# Design review of a nanobody against a Thalassospira DUF3168 protein

The starting design was a 121-residue nanobody modelled against a helix and nearby loops of a DUF3168 domain-containing protein from Thalassospira sp. MCCC 1A01428. All structures and outcomes here came from computation, with no assay behind them.

Target sequence: MVASIAVQAGLYGALTEALSCPVYEDVPVNATMPYVVFDNNLVLDADYISGAHERITFYLSVYSSYPGSLEAQTILGLIKQTLHQKRLALSAGVMEAMRVRRLTVSPDIEDETYIGSCTIEVMVQP

Starting design: QVQLQESGGGLVQPGGSLRLSCAASGRIGSIPASSWFRQAPGKEREFVAVATEGGRYTFYADSVQGRFTVSRDDAKNTVYLQMNSLKPEDTAVYYCAIKVAVTPSYQERYWGQGTQVTVSS

Computed backbone of the complex, before any changes:
């Protein structure tokens, strides 16, 4: 499944270029907030009359220690501005569509942090 | 203080090639991303390509995929853009940009002054 690897690489590059905080695939032990992390992804085959397509959903989290939700919301907004309805050239496959969805921010009161979440839904022809 | 110097621009015929370089100097820790943007007359600056630290990932605007190659020499804090199969629509001022990790959680973007690329039609 090469298409999901190529898409994640593109998203990583685009977000690293756009955001002021680091973007991680593996969070280092000594990471300092804020940061964005790729959690898991989900690949679903989609059969169209025109041929094979895949819908790939990437789950991203934003970790923030800023008091209140403003920092996490701001970072989610930048993720959306950078990616929503954009096309990224891929090393493998062709991106047909990309949407940033399900933006939420939830407090983690025990750790005095806010956790932002979003999904990035991508349709590709592998 | 970080300074960027682009070089390698010039006049070239359609179908030709150029290689741009951008050297960064100053107080630089890590450079998570090095990128190229361009701005044609009367248009907004647009993204061209990015390479992440170590050259691990590269990514390109759709209009240049397959023709341009971005690469990095991290030992020299230098990013390159190899431009092949140039077209008149590639005519623009090309800017390099780098993201510098200033703290563990903050990365600041710095811009070069630009170098002109002209593809005669």
């Amino acid at each position: 499944m090469v298409a999901s690897i190529a898409v994640q690489a593109g998203l990583y590059g685009a977000l690293t270029e756009a955001l002021s905080c680091p973007v991680y695939e593996d969070v280092p032990v000594n990471a300092t907030m804020p940061y964005v992390v790729f959690d898991n992804n989900l690949v679903l085959d989609a059969d169209y009359i025109s041929g094979a397509h895949e819908r790939i959903t990437f789950y991203l989290s934003v970790y923030s220690s800023y008091p209140g939700s403003l920092e996490a919301q701001t970072i989610l907004g930048l993720i959306k501005q950078t990616l929503h309805q954009k096309r990224l050239a891929l090393s493998a496959g062709v991106m047909e569509a990309m949407r940033v969805r399900r933006l939420t921010v939830s407090p983690d009161i025990e750790d005095e942090t806010y956790i932002g979440s979003c999904t990035i839904e991508v349709m590709v022809q592998p | 203080q970080v300074q960027l110097q682009e070089s390698g621009g010039g006049l070239v015929q359609p179908g030709g090639s150029l290689r741009l370089s951008c050297a960064a100097s100053g107080r630089i820790g890590s450079i998570p991303a090095s990128s190229w943007f361009r701005q044609a007359p009367g248009k907004e600056r647009e993204f061209v390509a990015v390479a992440t630290e170590g050259g691990r990932y590269t990514f390109y605007a759709d209009s240049v995929q397959g023709r341009f190659t971005v690469s990095r020499d991290d030992a020299k804090n230098t990013v390159y853009l190899q431009m092949n199969s140039l077209k008149p629509e590639d005519t623009a001022v090309y800017y390099c940009a780098i993201k510098v990790a200033v703290t563990p959680s903050y990365q600041e973007r710095y811009w070069g002054q630009g170098t002109q690329v002209t593809v005669s039609s």

Residues are numbered sequentially along each chain, without an antibody numbering scheme. On the target helix, Glu17 formed a salt bridge with binder Arg109, hydrogen-bonded to binder Ser35 and lay against binder Phe37, while target Thr16 met Ala33 of CDR1. In CDR2, Arg56 and Tyr57 reached target Glu25, Thr52 and Tyr57 rested on target Tyr12, and Phe59 touched target Gly10, Leu88 and Ala89. In CDR3, Lys99 hydrogen-bonded to the target backbone at Thr16, Glu17 and Leu19, Tyr106 and Gln107 met target Ser20, and Pro104 and Ser105 leaned on target Thr32. Each candidate was compared with its parent, the best design up to that point.

1. Y106L+Q107K probably impaired binding severely, according to the prediction. In the parent, both CDR3 residues lay against target Ser20, and Gln107 also shared a backbone-to-backbone hydrogen bond with it. The candidate could not be placed reliably, so the loss of the aromatic ring and the added charge could not be judged separately. The starting design remained the parent.

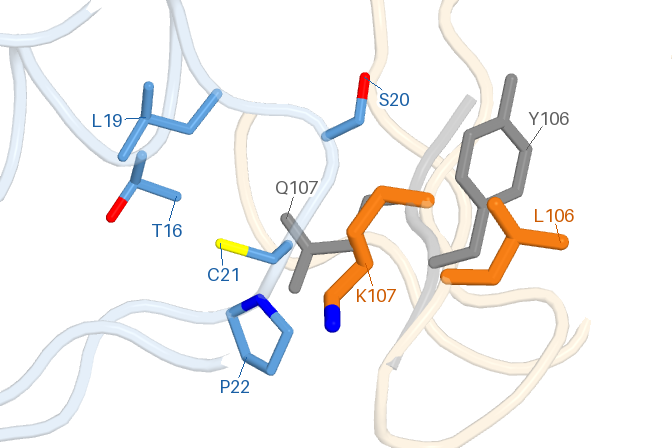
Y106L+Q107K overlaid on the parent's pose, with old side chains in gray, new ones in orange, and target residues including Leu19, Ser20 and Cys21 in blue. These views use one predicted model apiece and draw its polar contacts as dashes; only those that persist from model to model count as bonds in the text.

2. The K99R+Q107K variant's predicted engagement with the target intensified. Binder Arg99 hydrogen-bonded to the backbone of target Glu17 and Ala18 and lay against Glu17. Binder Lys107 kept the backbone bond to target Ser20, took over Lys99's bonds to target Thr16 and Leu19, and reached the backbone of target Cys21. The C-terminal end of a helix exposes carbonyl oxygens that suit positive side chains, which may explain why the pair outweighed the loss of binder Arg56's salt bridge to target Glu25. Both edits were carried forward.

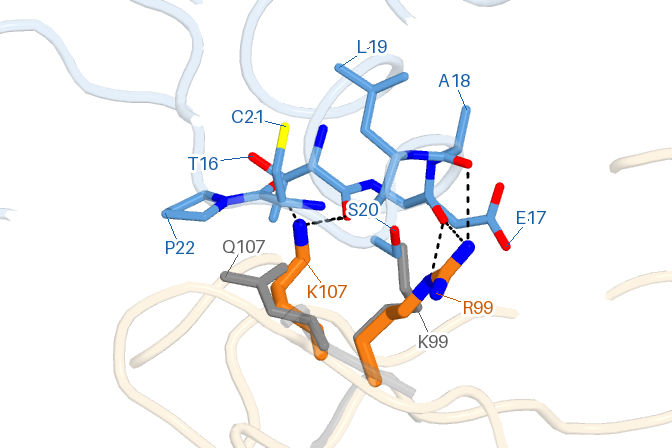
K99R+Q107K beside the target stretch from Thr16 to Pro22.

3. R99Y was predicted to disfavor complex formation strongly. Binder Arg99 had donated hydrogen bonds to the backbone of target Glu17 and Ala18, and with tyrosine no dependable pose emerged. A rigid, neutral ring presumably could not replace a flexible, charged donor at the helix end. The edit was dropped.

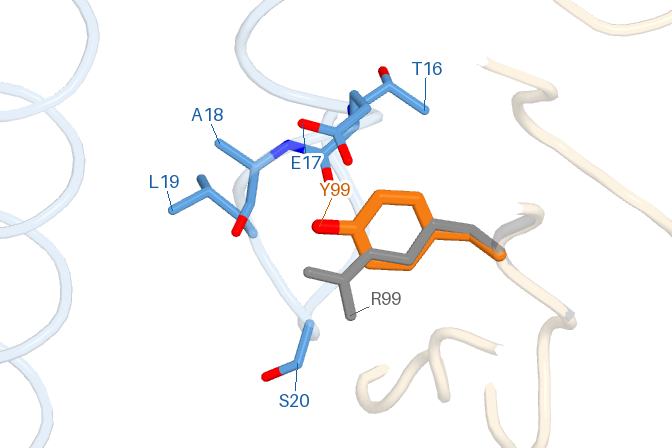
R99Y overlaid on the parent's pose near target Glu17 and Ala18.

4. With A33K, the modelled interaction was badly undermined. Binder Ala33 had fitted against target Thr16 and Glu17, and the lysine variant found no convincing placement. Although a positive charge might seem suited to a nearby glutamate, there was probably too little room for so long a side chain. Alanine stayed.

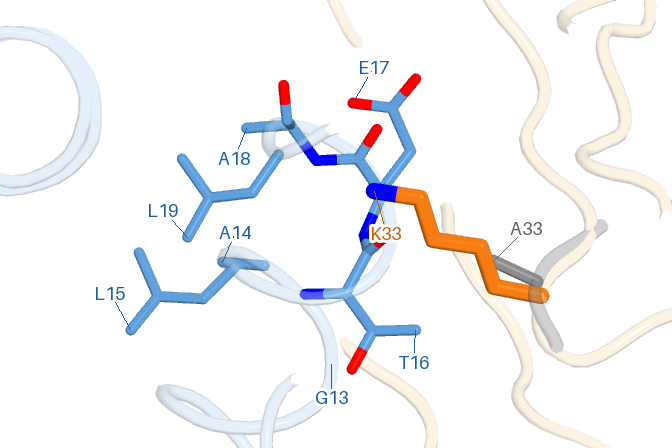
A33K overlaid on the parent's pose near target Gly13, Thr16 and Glu17.

5. The predicted affinity conferred by F59Y roughly equalled that of the parent. Binder Phe59 by now touched target Gly10, Ala14 and Leu88, and tyrosine touched the same residues. The added hydroxyl gained no hydrogen bond to the target and appeared to be merely tolerated. The parent was retained.

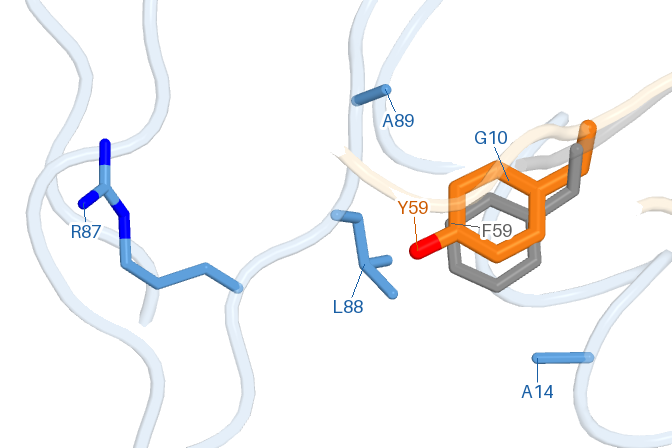
F59Y beside target Gly10, Ala14 and Leu88.

6. Y57R+Y106E was predicted to impair binding greatly. Binder Tyr57 had rested on target Ala9 and Tyr12 and hydrogen-bonded to target Glu25, while binder Tyr106 had met target Ser20. Exchanging both rings for charged groups left no trustworthy complex, and either edit could have been responsible. Neither was kept.

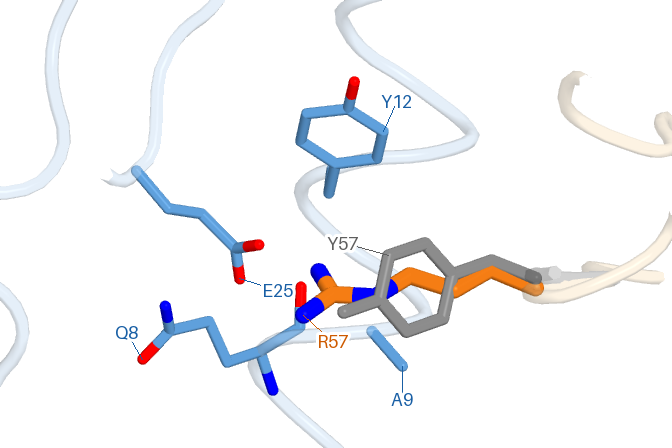
Y57R overlaid on the parent's pose near target Ala9, Tyr12 and Glu25.

7. The S35R+Y57R variant's computed engagement with the target faded sharply. Binder Ser35 had only grazed target Glu17, and an arginine there may have crowded a glutamate already flanked by binder Arg99 and Arg109. However, Y57R again removed the ring from target Ala9 and Tyr12 and might alone account for both this result and the previous one. No reliable pose settled the matter, and the parent stood.

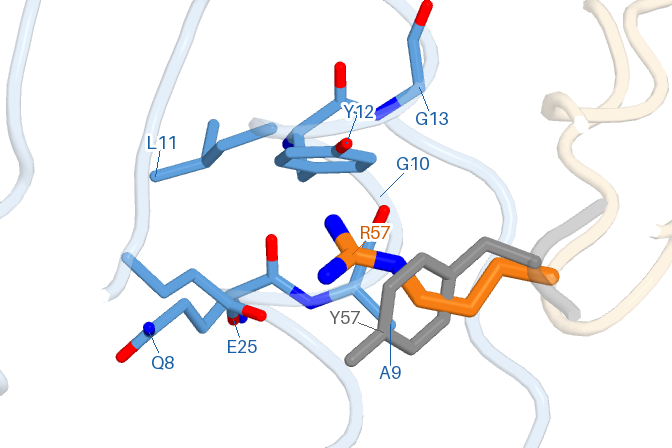
Y57R overlaid on the parent's pose near target Gln8 to Gly13 and Glu25.

8. Y57S likely favored complex formation in the model. The binder gave up the tyrosine's packing on target Ala9 and Tyr12 and its hydrogen bond to target Glu25. In exchange, Ser57 bonded to the backbone of target Ala9, and binder Thr52 gained contact with target Thr16. A small polar residue plausibly let CDR2 settle closer to the helix, and the bond to Glu25 appeared dispensable. The edit was carried forward.

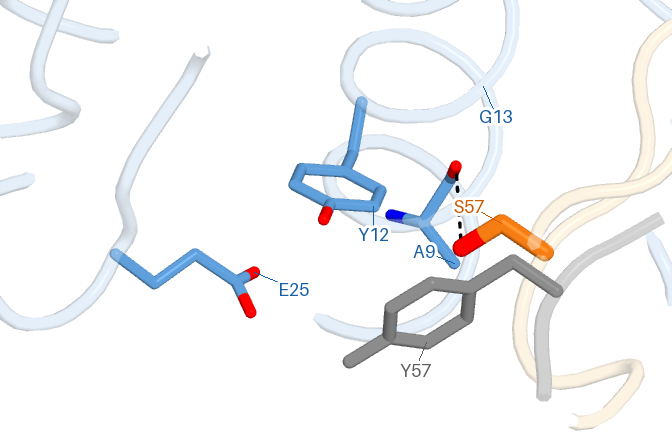
Y57S beside target Ala9, Tyr12, Gly13 and Glu25.

9. With R99K+R109N, the predicted interaction was severely undermined. Both binder arginines had hydrogen-bonded to the backbone of target Glu17, and Arg109 had also paired with its carboxylate. Asparagine is shorter and neutral, and lysine lacks arginine's broad hydrogen-bonding group, so either edit may have contributed. The candidate had no credible pose and was set aside.

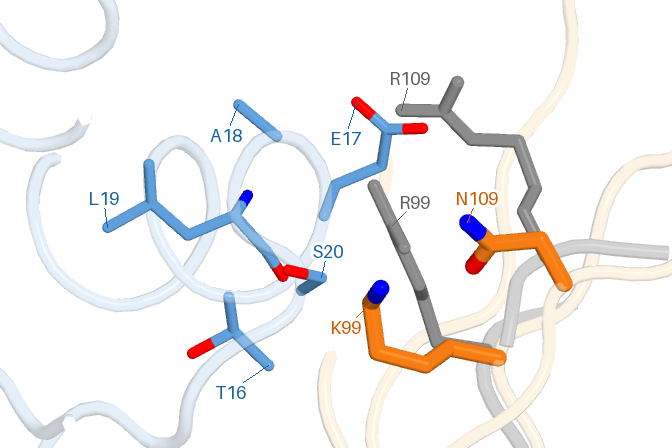
R99K+R109N overlaid on the parent's pose near target Thr16 to Ser20.

10. The affinity computed for R109F trailed that of the parent by a wide margin. This edit isolated binder position 109, removing the salt bridge and backbone hydrogen bond to target Glu17, and the binder's placement became uncertain. Phenylalanine can supply neither interaction, which suggested that the position needed arginine's charge and donors more than its bulk. Arg109 stayed.

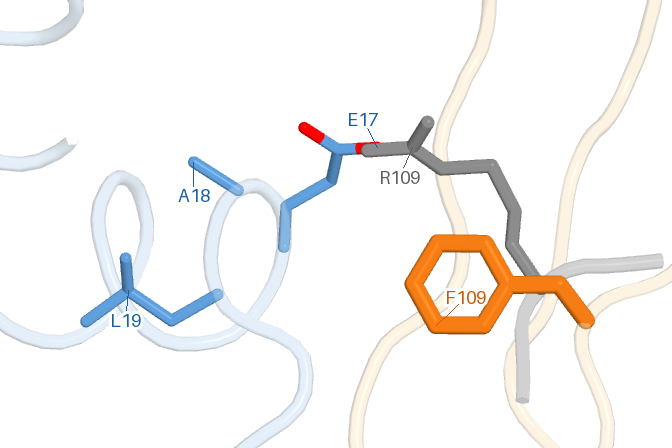
R109F overlaid on the parent's pose near target Glu17, Ala18 and Leu19.

11. R99K+Y106L was expected to impair binding heavily. It altered the binder residues that bonded to target Glu17 and Ala18 and rested on target Ser20, and no secure pose resulted. Lys99 had been workable beside Gln107 at the start, but it had now fared poorly alongside Lys107 in candidates 1, 9 and 11. The lysines may have competed for the same target carbonyls, although each of those candidates carried another change as well. The parent was unchanged.

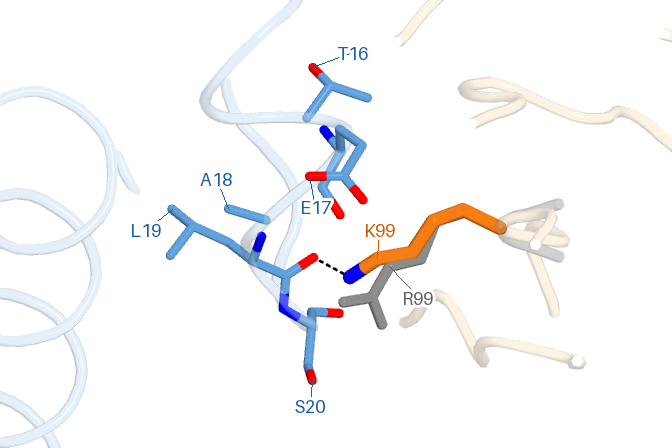
R99K beside target Thr16 to Ser20.

12. The F59A+Y106L variant's modelled engagement with the target intensified. Binder Ala59 still touched target Gly10 but lost target Ala14 and Leu88, and binder Leu106 only brushed target Ser20. Meanwhile, binder Tyr60 gained a backbone-to-backbone hydrogen bond with target Ala89, perhaps because removing the neighboring ring let the main chains approach. Neither edit could be credited alone, and both were carried forward. Leucine's acceptability at 106 also pointed toward Lys99 as the likelier problem in candidates 1 and 11.

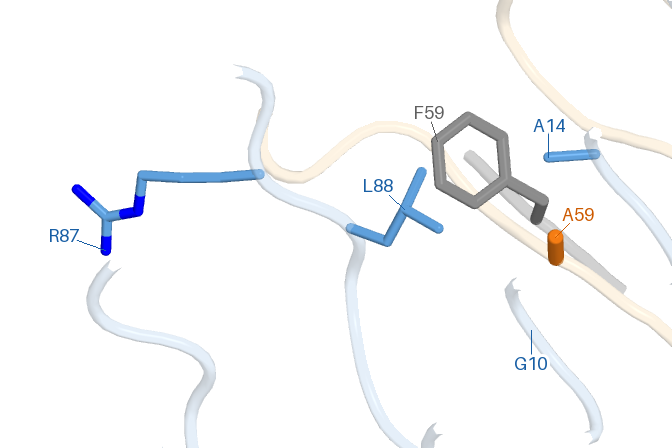
F59A beside target Gly10, Ala14, Arg87 and Leu88.

13. R99E likely disfavored complex formation, and by a large computed margin. In place of binder Arg99's hydrogen bonds to target Glu17 and Ala18, glutamate offered a negative charge and no side-chain donor. No pose could be trusted, but repulsion from the backbone carbonyls and the Glu17 carboxylate was a reasonable explanation. The edit was discarded.

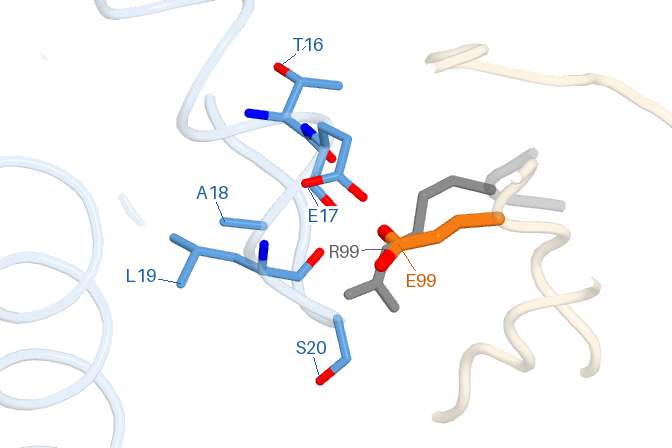
R99E overlaid on the parent's pose near target Glu17 and Ala18.

14. With A33E+S57L, the computed interaction was greatly undermined. Binder Ala33 had sat against target Thr16 and Glu17, while binder Ser57 had bonded to the backbone of target Ala9 and by now touched target Tyr12. Glutamate would bring bulk and like charge toward Glu17, and leucine lacks serine's hydroxyl. Either could explain the lack of a well-defined complex, and neither was kept.

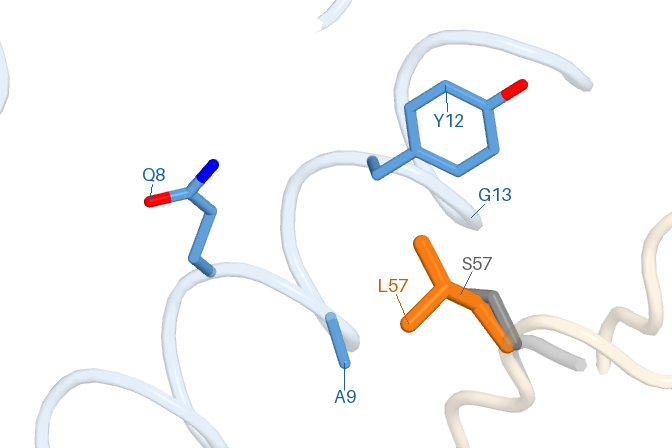
S57L overlaid on the parent's pose near target Ala9, Tyr12 and Gly13.

15. The predicted affinity conferred by R99T+S105D fell far behind that of the parent. Threonine was probably too short to reach the backbone of target Glu17 and Ala18, and aspartate put a charge where binder Ser105 had touched target Thr32. The candidate could not be positioned with confidence. Losing Arg99 may have been enough, given the earlier results, so the effect of S105D remained unknown. The parent stood.

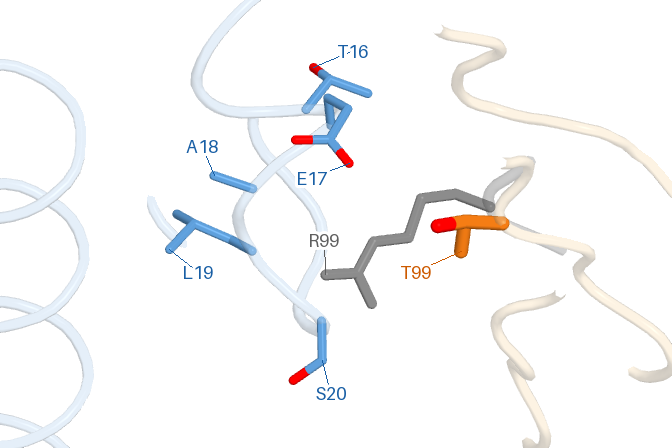
R99T overlaid on the parent's pose near target Thr16 to Ser20.

16. S57G+L106G made essentially no difference to predicted binding. Binder Gly57 lost serine's hydrogen bond and only skimmed target Ala9, Tyr12 and Gly13. Binder Gly106 lightly touched target Ser20 and Pro22, where leucine had also made little contact. Unless the edits offset each other, neither side chain was essential, and the benefit of Y57S may have come mainly from removing bulk. The parent was retained.

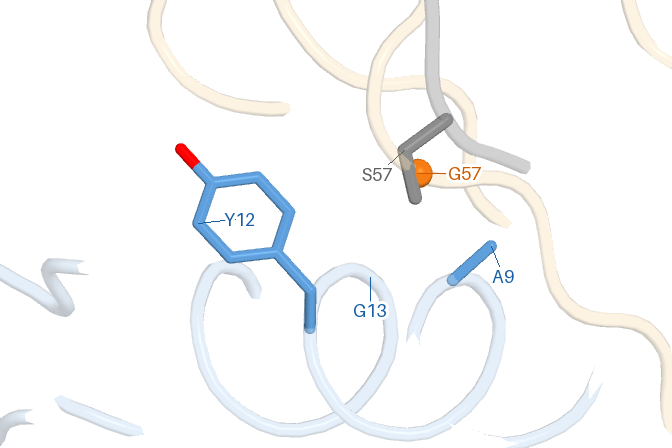
S57G beside target Ala9, Tyr12 and Gly13.

The best design was candidate 12, which carried Y57S+F59A+K99R+Y106L+Q107K. It was predicted to bind far better than the starting design, and its interface was modelled with confidence.

Final design: QVQLQESGGGLVQPGGSLRLSCAASGRIGSIPASSWFRQAPGKEREFVAVATEGGRSTAYADSVQGRFTVSRDDAKNTVYLQMNSLKPEDTAVYYCAIRVAVTPSLKERYWGQGTQVTVSS

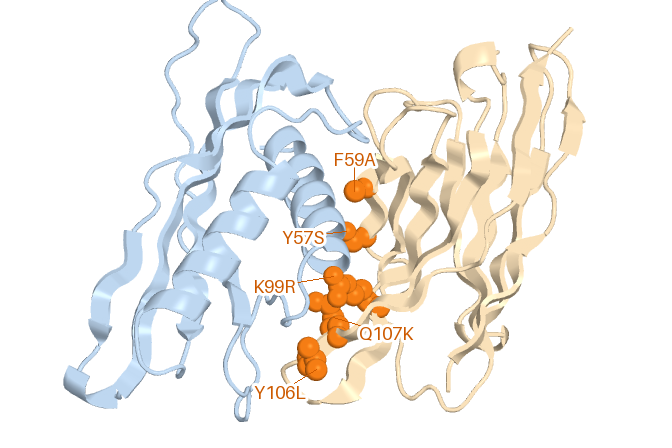
The whole final complex, with the target in pale blue, the binder in pale orange and the side chains that differ from the start as orange spheres.

The predictions favored a binder built around target Glu17 and the exposed backbone where its helix ends. That meant arginine at binder position 109 for the salt bridge, arginine at 99 for the backbone of target Glu17 and Ala18, and, together with Arg99, lysine at 107 for the backbone of target Thr16, Leu19 and Cys21. Binder Ala33, Phe37, Val50 and Thr52 supplied packing along the helix. Small side chains suited binder positions 57 and 59, the latter accompanied by a backbone bond from Tyr60 to target Ala89, while position 106 seemed to need no ring.

The predictions argued against replacing binder Arg99 or Arg109, and against larger charged residues at 33. Arginine at binder position 35, arginine or leucine at 57, and acidic residues at 105 or 106 also warranted caution, though they were tried only alongside other edits.